# A minibinder against a RelE/ParE family toxin

The target was a type II toxin-antitoxin system RelE/ParE family toxin.

Target sequence: MYRVEVKPSVWKDLRRLPAGMVARIRRWIDSLASNPFPNQCVKLSNAERLWRIRVGDYRIVYEVDTAARLVIVYYVRHRREVYRGI

Starting binder sequence: QSLAEEYKEMAEEAVKSGDVRFMKVVLAKLREDLEEIFKKGRGALLPREEFEELREMMKDFIKNAKKTEKATPELIEDMKELLRFIEEIIASQ

This is the structural model for those sequences.
Amino acid sequence: MYRVEVKPSVWKDLRRLPAGMVARIRRWIDSLASNPFPNQCVKLSNAERLWRIRVGDYRIVYEVDTAARLVIVYYVRHRREVYRGI
Amino acid sequence: QSLAEEYKEMAEEAVKSGDVRFMKVVLAKLREDLEEIFKKGRGALLPREEFEELREMMKDFIKNAKKTEKATPELIEDMKELLRFIEEIIASQ
Repeated sequence: MYRVEVKPSVWKDLRRLPAGMVARIRRWIDSLASNPFPNQCVKLSNAERLWRIRVGDYRIVYEVDTAARLVIVYYVRHRREVYRGI
Repeated sequence: QSLAEEYKEMAEEAVKSGDVRFMKVVLAKLREDLEEIFKKGRGALLPREEFEELREMMKDFIKNAKKTEKATPELIEDMKELLRFIEEIIASQ
């Protein structure tokens, strides 16, 4: 089992989201304790130990330290697309 | 919320934490977003003002990071490199 730490700013991010999306994101964050590398995860380019999971129109960005058995969730932000219907 | 406003919030939170790793995470995310925009040919779709605001945000990020005891020369150089990239985008428009 991994210890999951969530940066305080993530709770601010979640308050801005629709309630149904918050529930989905919380379930994904909780699941990282048992499996930090679900099939949906993608490694961030040019970044050491950073991963993301897409949940609807949002991304959860987290770090995995396998030696320390630690997951750090840094932010949850909208998947921005330039001028996609702006 | 504009891209620049989003990154201003993230940068301020990272600096407030005093955590160099968190500041590097913000830089990595911004670089990935910009590269994705330009790799897909979408750089011209953002208004010039957005890039000008990103430039000012990065200048503030560098200034504030330098005030922390934990800022490394590597971190500051990474920030300056990204600032130069943004300035090149502005100059090309």

None of these binders was made or assayed; all structures and binding effects are computed predictions.

## The loop after helix 2

In step 1, L45V left predicted binding to the target essentially unchanged. Binder Leu45, in the loop after helix 2, had only grazed target Tyr83, and the shorter valine grazed target Ile86 instead. Neither side chain appeared engaged enough to matter, so the starting design remained the baseline, the best design so far and the parent of the next variant.

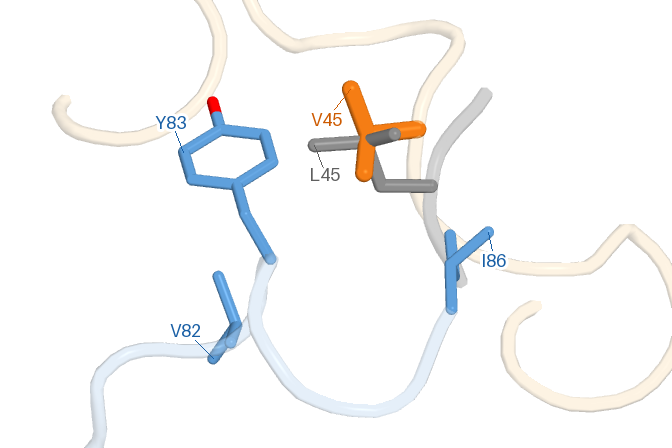
The L45V swap, with the old side chain in gray, the new one in orange, and target Val82, Tyr83 and Ile86 in blue. The close-ups each come from a single predicted structure, whose polar contacts are dashed; the text counts only contacts that most of the models share.

Step 2 paired R42Q with L46I in the same loop, and binding was expected to be neither stronger nor weaker. Binder Arg42 had no lasting partner, while glutamine brushed target Val82. Binder Leu46 had skimmed that valine, whereas isoleucine rested against target Tyr83. These added contacts brought no evident benefit, and neither swap was kept.

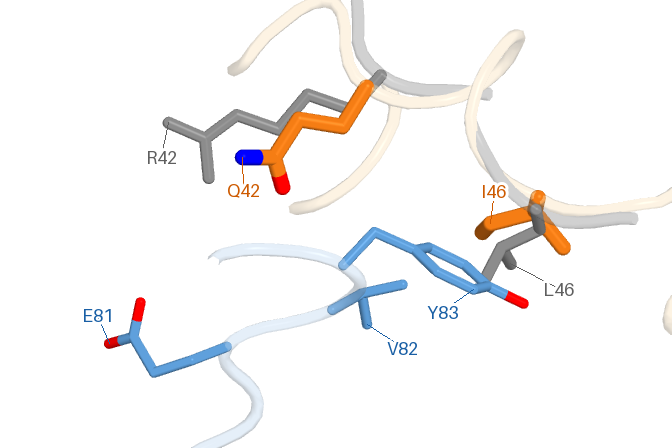
The R42Q and L46I swaps beside target Glu81, Val82 and Tyr83.

## Helix 2 and its surroundings

Introducing V25A and K29M into helix 2 in step 3 left the modelled affinity about where it was. Binder Val25 had touched target Leu50, Tyr74 and Tyr75, and alanine no longer reached Tyr75. Binder Lys29 had leaned only on target Tyr75, whereas methionine also met Arg59, Val61 and Arg77. A loss at one position may have offset a gain at the other. The baseline stood.

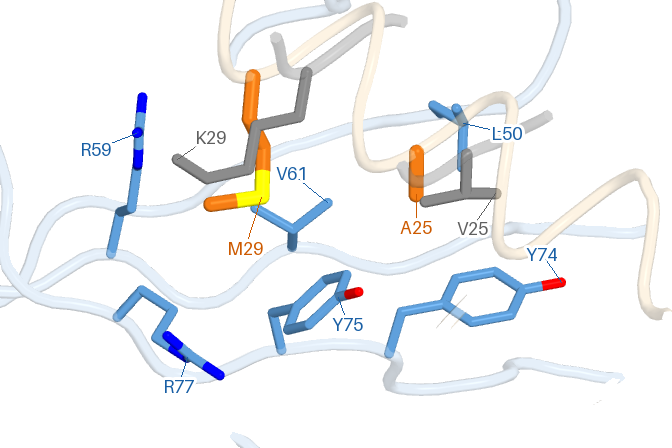
The V25A and K29M swaps among target Leu50, Arg59, Val61, Tyr74, Tyr75 and Arg77.

Step 4 combined K29M, L46I and N64G, and the predicted verdict was strongly stabilizing for binding. Binder Met29 extended lysine's contact with target Tyr75 to Val61 and Arg77, while binder Tyr7 gained a hydrogen bond and Glu32 a salt bridge to target Arg59. Binder Ile46 had no lasting contact, nor did position 64 in helix 3 before or after the swap. Uncharged methionine plausibly suited a nonpolar patch bordered by arginines better than lysine did, although K29M was never tried alone. All three swaps entered the baseline.

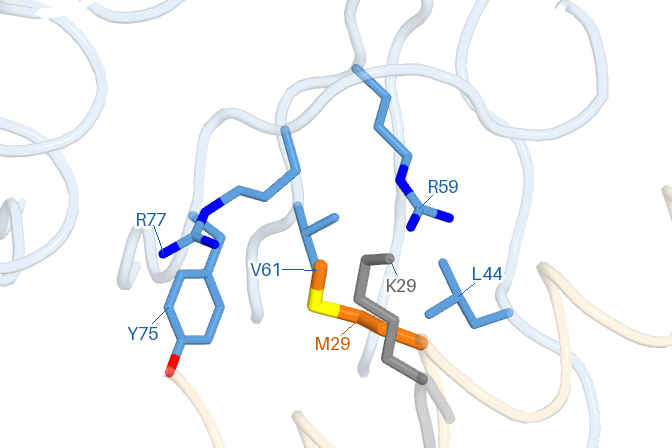
The K29M swap with target Leu44, Arg59, Val61, Tyr75 and Arg77.

In step 5, the reversal I46L made no appreciable difference to predicted binding. The restored leucine lightly touched target Ile86, where isoleucine had lacked a consistent partner. This suggested that the preceding gain owed little to position 46. The baseline kept Ile46.

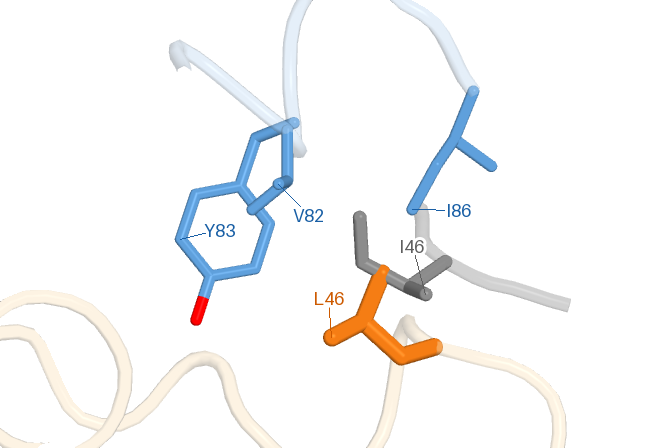
The I46L swap near target Val82, Tyr83 and Ile86.

Step 6 placed F22R in helix 2, and there was reason to expect stronger binding. Binder Phe22 had lain against target Lys7 and Tyr74; arginine instead formed a hydrogen bond to target Tyr75. Binder Glu32 also settled against target Leu44. A tyrosine offers a hydroxyl as well as a ring, and a polar partner for it may have been worth more than the lost aromatic packing. Arg22 was carried forward.

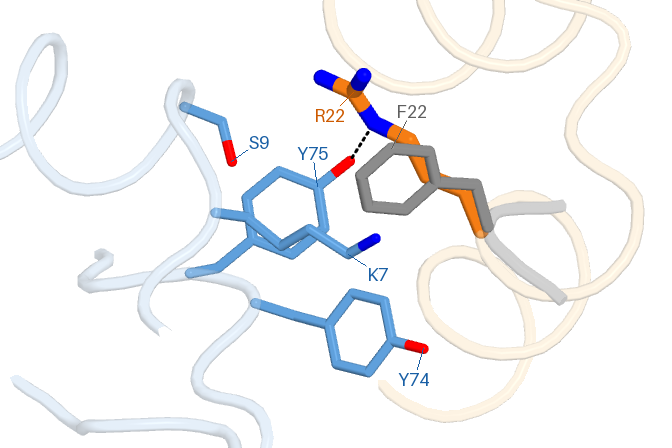
The F22R swap beside target Lys7, Ser9, Tyr74 and Tyr75.

Introducing V25W in step 7 greatly decreased the computed affinity. Binder Val25 had fitted against target Leu50, Tyr74 and Tyr75. Tryptophan lost Tyr75, spread toward target Ala47 and Glu63, and hydrogen-bonded to the backbone of Glu48. Meanwhile, binder Arg22 lost its hydrogen bond to target Tyr75 and approached the like charge of Lys7. The large ring probably disturbed its neighbors more than its own contacts could repay, and Val25 stayed.

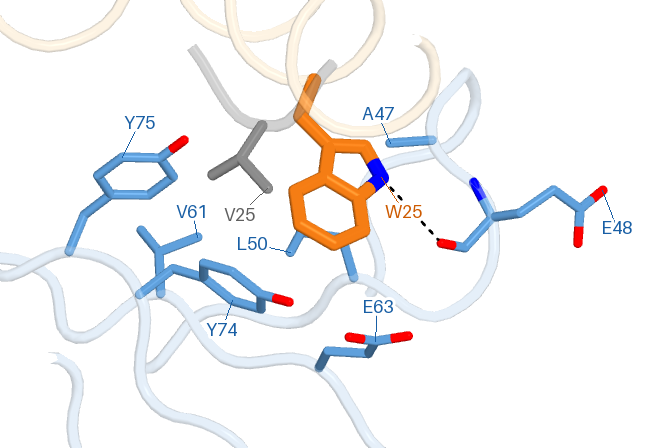
The V25W swap among target Ala47, Glu48, Leu50, Glu63, Tyr74 and Tyr75.

For step 8 the swaps were E9W and I37K, and the predicted effect on binding was destabilizing. In helix 1, binder Glu9 gave up salt bridges to target Lys12 and Arg16 for a tryptophan resting on Arg77. In helix 2, binder Ile37 had lain against target Arg80; lysine hydrogen-bonded to that residue's backbone and touched Glu81. The bond from binder Arg22 to target Tyr75 also disappeared. Lost charge pairing was a likely cost, though the swaps were not separated, and both were dropped.

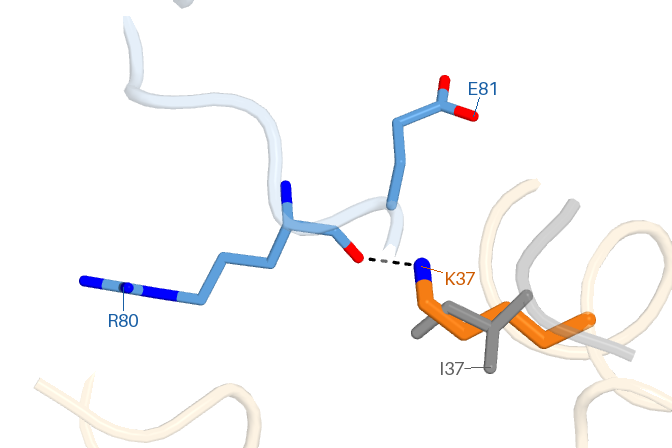
The I37K swap next to target Arg80 and Glu81.

In step 9, R22Q with I46L strengthened predicted binding. Binder Gln22 preserved arginine's hydrogen bond to target Tyr75 and added packing against both Tyr74 and Tyr75, while binder Asp19 regained a salt bridge to target Lys7. Position 46 went from grazing target Ile86 to resting on Tyr83. Because I46L alone had been neutral earlier, glutamine was the likelier contributor, perhaps by supplying the hydrogen bond without a positive charge near target Lys7. Both swaps joined the baseline.

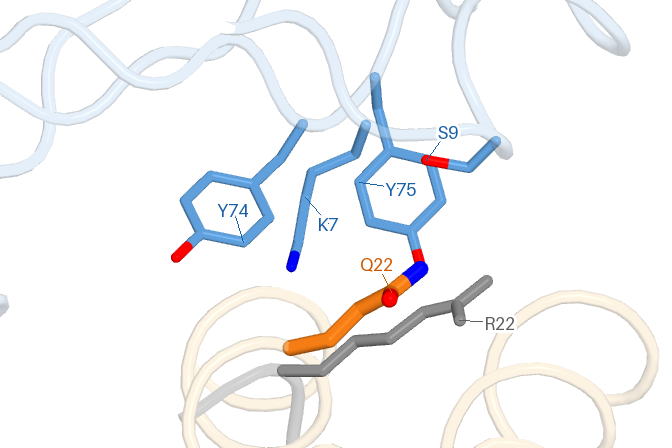
The R22Q swap with target Lys7, Ser9, Tyr74 and Tyr75.

## Helix 1 and the flanking charges

Step 10 brought together Q1W, S2W and Y7D, which were expected to make binding much weaker. The binder's first two residues had only brushed the target; Trp1 found no lasting partner, and Trp2 lay against target His78. In helix 1, binder Asp7 replaced tyrosine's hydrogen bond to target Arg59 with a salt bridge to Arg80. Binder Glu6 lost both its packing and its salt bridge with target Arg77, which may have outweighed the new contacts. None of the swaps was retained.

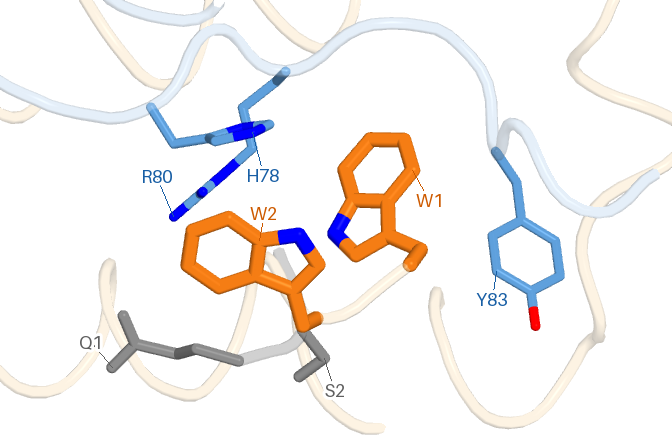
The Q1W and S2W swaps near target His78, Arg80 and Tyr83, with the old binder laid onto the new pose.

Introducing S2E and D19Y in step 11 decreased the modelled affinity. Binder position 2 lost only a glancing contact with target Arg80. In the loop before helix 2, binder Asp19 had formed a salt bridge with target Lys7, whereas tyrosine merely lay against that lysine. The missing charge pair seemed the more probable cause, and the baseline was unchanged.

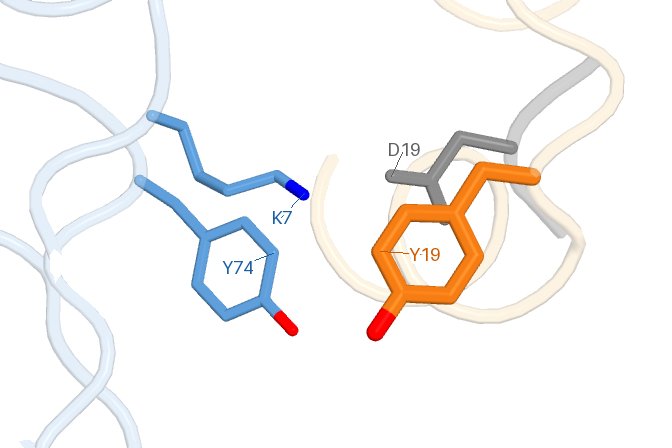
The D19Y swap beside target Lys7 and Tyr74.

The swap in step 12 was M10I, and the computed verdict was roughly neutral for binding. Binder Met10, in helix 1, had spanned target Tyr75 and Arg77; the shorter, branched isoleucine reached only Tyr75. Binder Gln22 gained a hydrogen bond to target Ser9. Nonpolar contact with the tyrosine was apparently sufficient here, but Met10 stayed in the baseline.

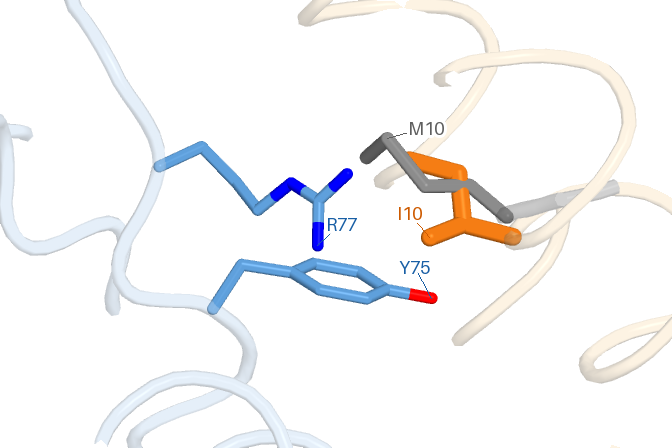
The M10I swap against target Tyr75 and Arg77.

In step 13, M10E, R21K and L46V together sharply weakened predicted binding. Binder Glu10 kept methionine's partners and added a salt bridge to target Arg77. In helix 2, binder Lys21 kept arginine's salt bridge to target Glu63 but lost its hydrogen bond to the Glu48 backbone. Binder Val46 still touched target Tyr83. The pose shifted, and binder Glu6 and Glu9 lost their salt bridges to target Arg77 and Arg16, respectively. The new glutamate may have competed with Glu6 for the same arginine, though no single swap could be blamed. All three were discarded.

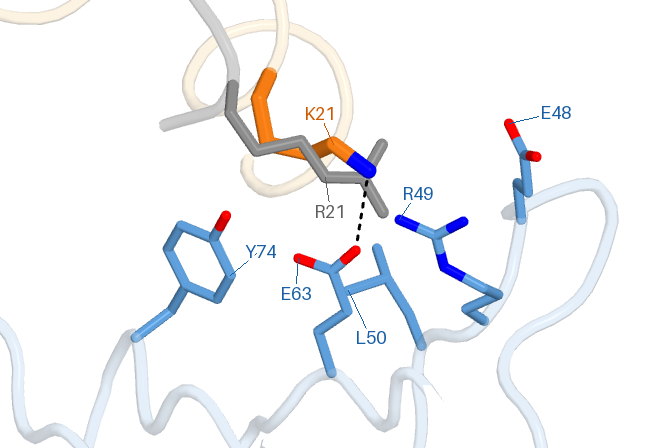
The R21K swap among target Glu48, Arg49, Leu50, Glu63 and Tyr74.

## The center and rim of the interface

Step 14 combined L3I, V25A and M29D, giving reason to expect far weaker binding. In the baseline, binder Leu3 had touched target Arg80, while binder Val25 and Met29 covered the strand surface around target Tyr75. The variant could not be placed reliably on the target, so its contacts offered no explanation. Stripping water from a charged aspartate beside target Val61 and Tyr75 would plausibly be costly, but that remained an inference. The baseline held.

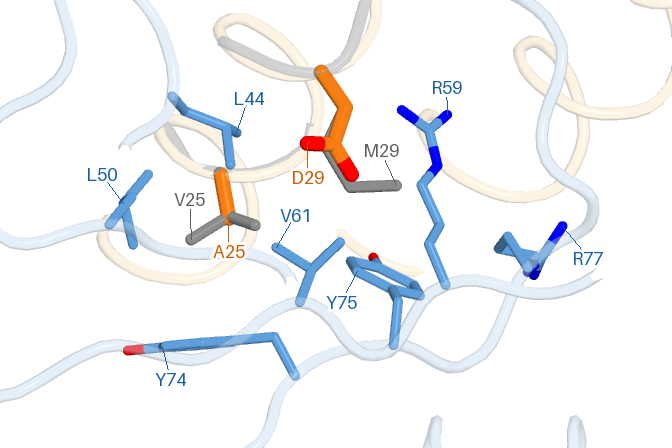
The M29D and V25A swaps laid onto the earlier design's pose, with target Leu50, Arg59, Val61, Tyr74, Tyr75 and Arg77.

Introducing G43I and L45K in step 15 left the predicted affinity much the same. Binder position 43 stayed clear of the target as either glycine or isoleucine. Binder Leu45 had no lasting contact in this baseline, and lysine only skimmed target Arg84. The loop again seemed tolerant of very different side chains, and neither swap was adopted.

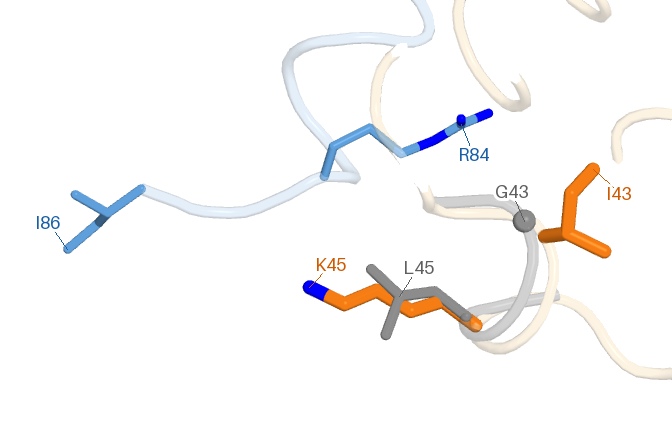
The L45K and G43I swaps near target Arg84 and Ile86.

For step 16 the swaps were E13D, Q22T and D33E, and their modelled effect on binding was about neutral. Shortening binder Glu13 in helix 1 removed its contact with target Ser9. Binder Thr22 still touched target Tyr75 but lost glutamine's hydrogen bond and its contact with Tyr74. In helix 2, binder Glu33 kept aspartate's salt bridge to target Arg59 and lay against that arginine instead of Arg80. The hydrogen bond from position 22 therefore looked dispensable, at least in this combination. The baseline was retained.

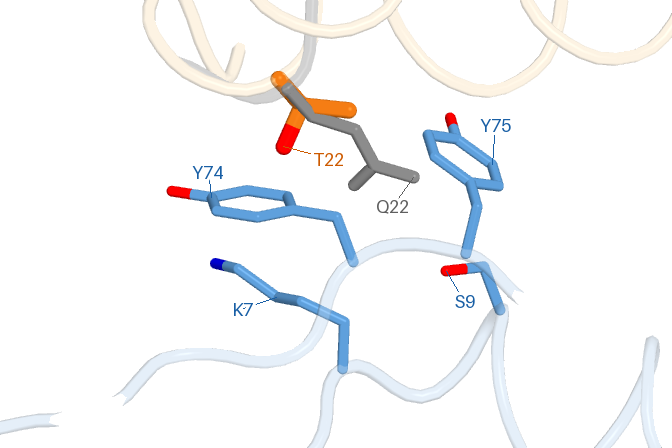
The Q22T swap beside target Lys7, Ser9, Tyr74 and Tyr75.

In step 17, E13D with E35Y left predicted binding essentially as it was. Binder position 13 traded its contact with target Ser9 for a salt bridge to Lys12. Binder Glu35, in helix 2, had grazed target Ser45 and Asn46, while tyrosine found no lasting partner. Both positions appeared peripheral, and neither swap was kept.

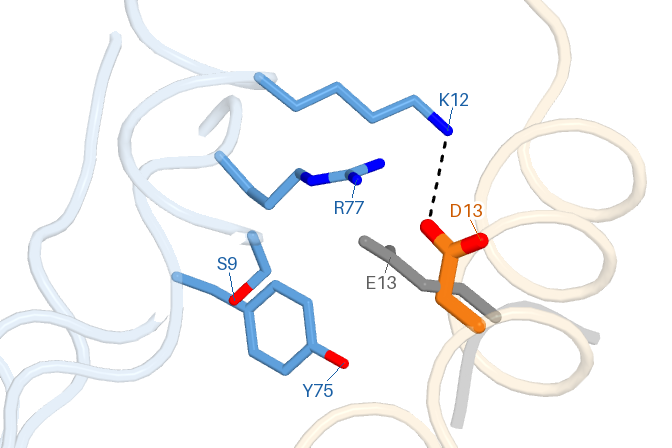
The E13D swap with target Ser9, Lys12, Tyr75 and Arg77.

## The interface as a whole

The best design overall was the baseline set in step 9. It differed from the start by F22Q, K29M and N64G, and it was predicted to bind far better, with a confidently modelled interface.

Final binder sequence: QSLAEEYKEMAEEAVKSGDVRQMKVVLAMLREDLEEIFKKGRGALLPREEFEELREMMKDFIKGAKKTEKATPELIEDMKELLRFIEEIIASQ

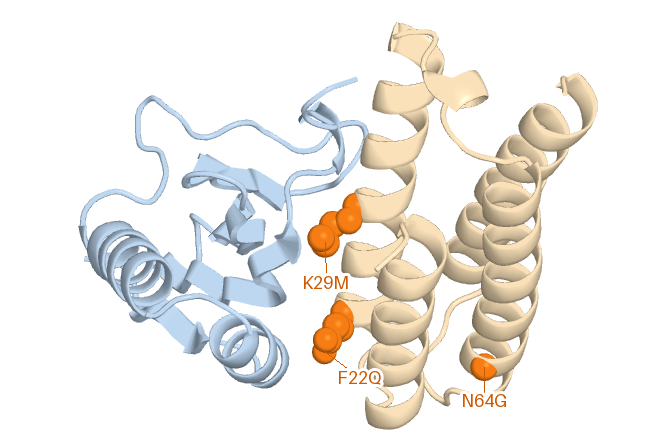
The whole final complex, with the target in pale blue, the binder in pale orange, and the side chains that differ from the start as orange spheres.

The predictions favored uncharged side chains of moderate size where helix 2 crossed the target's strands at Leu50, Val61, Tyr74 and Tyr75. On the binder, that meant a flexible, nonpolar methionine at 29 and a compact valine at 25. At 22, arginine outperformed phenylalanine, and designs with neutral, polar glutamine or threonine did better still. From helix 1, either methionine or isoleucine at 10 covered target Tyr75. Binder Gly64 made no lasting contact, and its contribution was unresolved.

Around this center, the favored designs met the target's positive charges with acidic residues: binder Glu6 paired with target Arg77 and Arg80, binder Glu9 with target Lys12 and Arg16, binder Asp19 with target Lys7, and binder Glu32 and Asp33 with target Arg59. They also kept the hydrogen bonds made by binder Tyr7 and Arg21, while the loop after helix 2 seemed to matter little.

The clearest thing to avoid was a bulky ring at binder position 25. With less certainty, because the swaps came in groups, the predictions also disfavored acidic residues at the central positions 10 and 29, aromatic replacements for the salt bridges at 9 and 19, and new contacts that came at the expense of the pairing between binder Glu6 and target Arg77.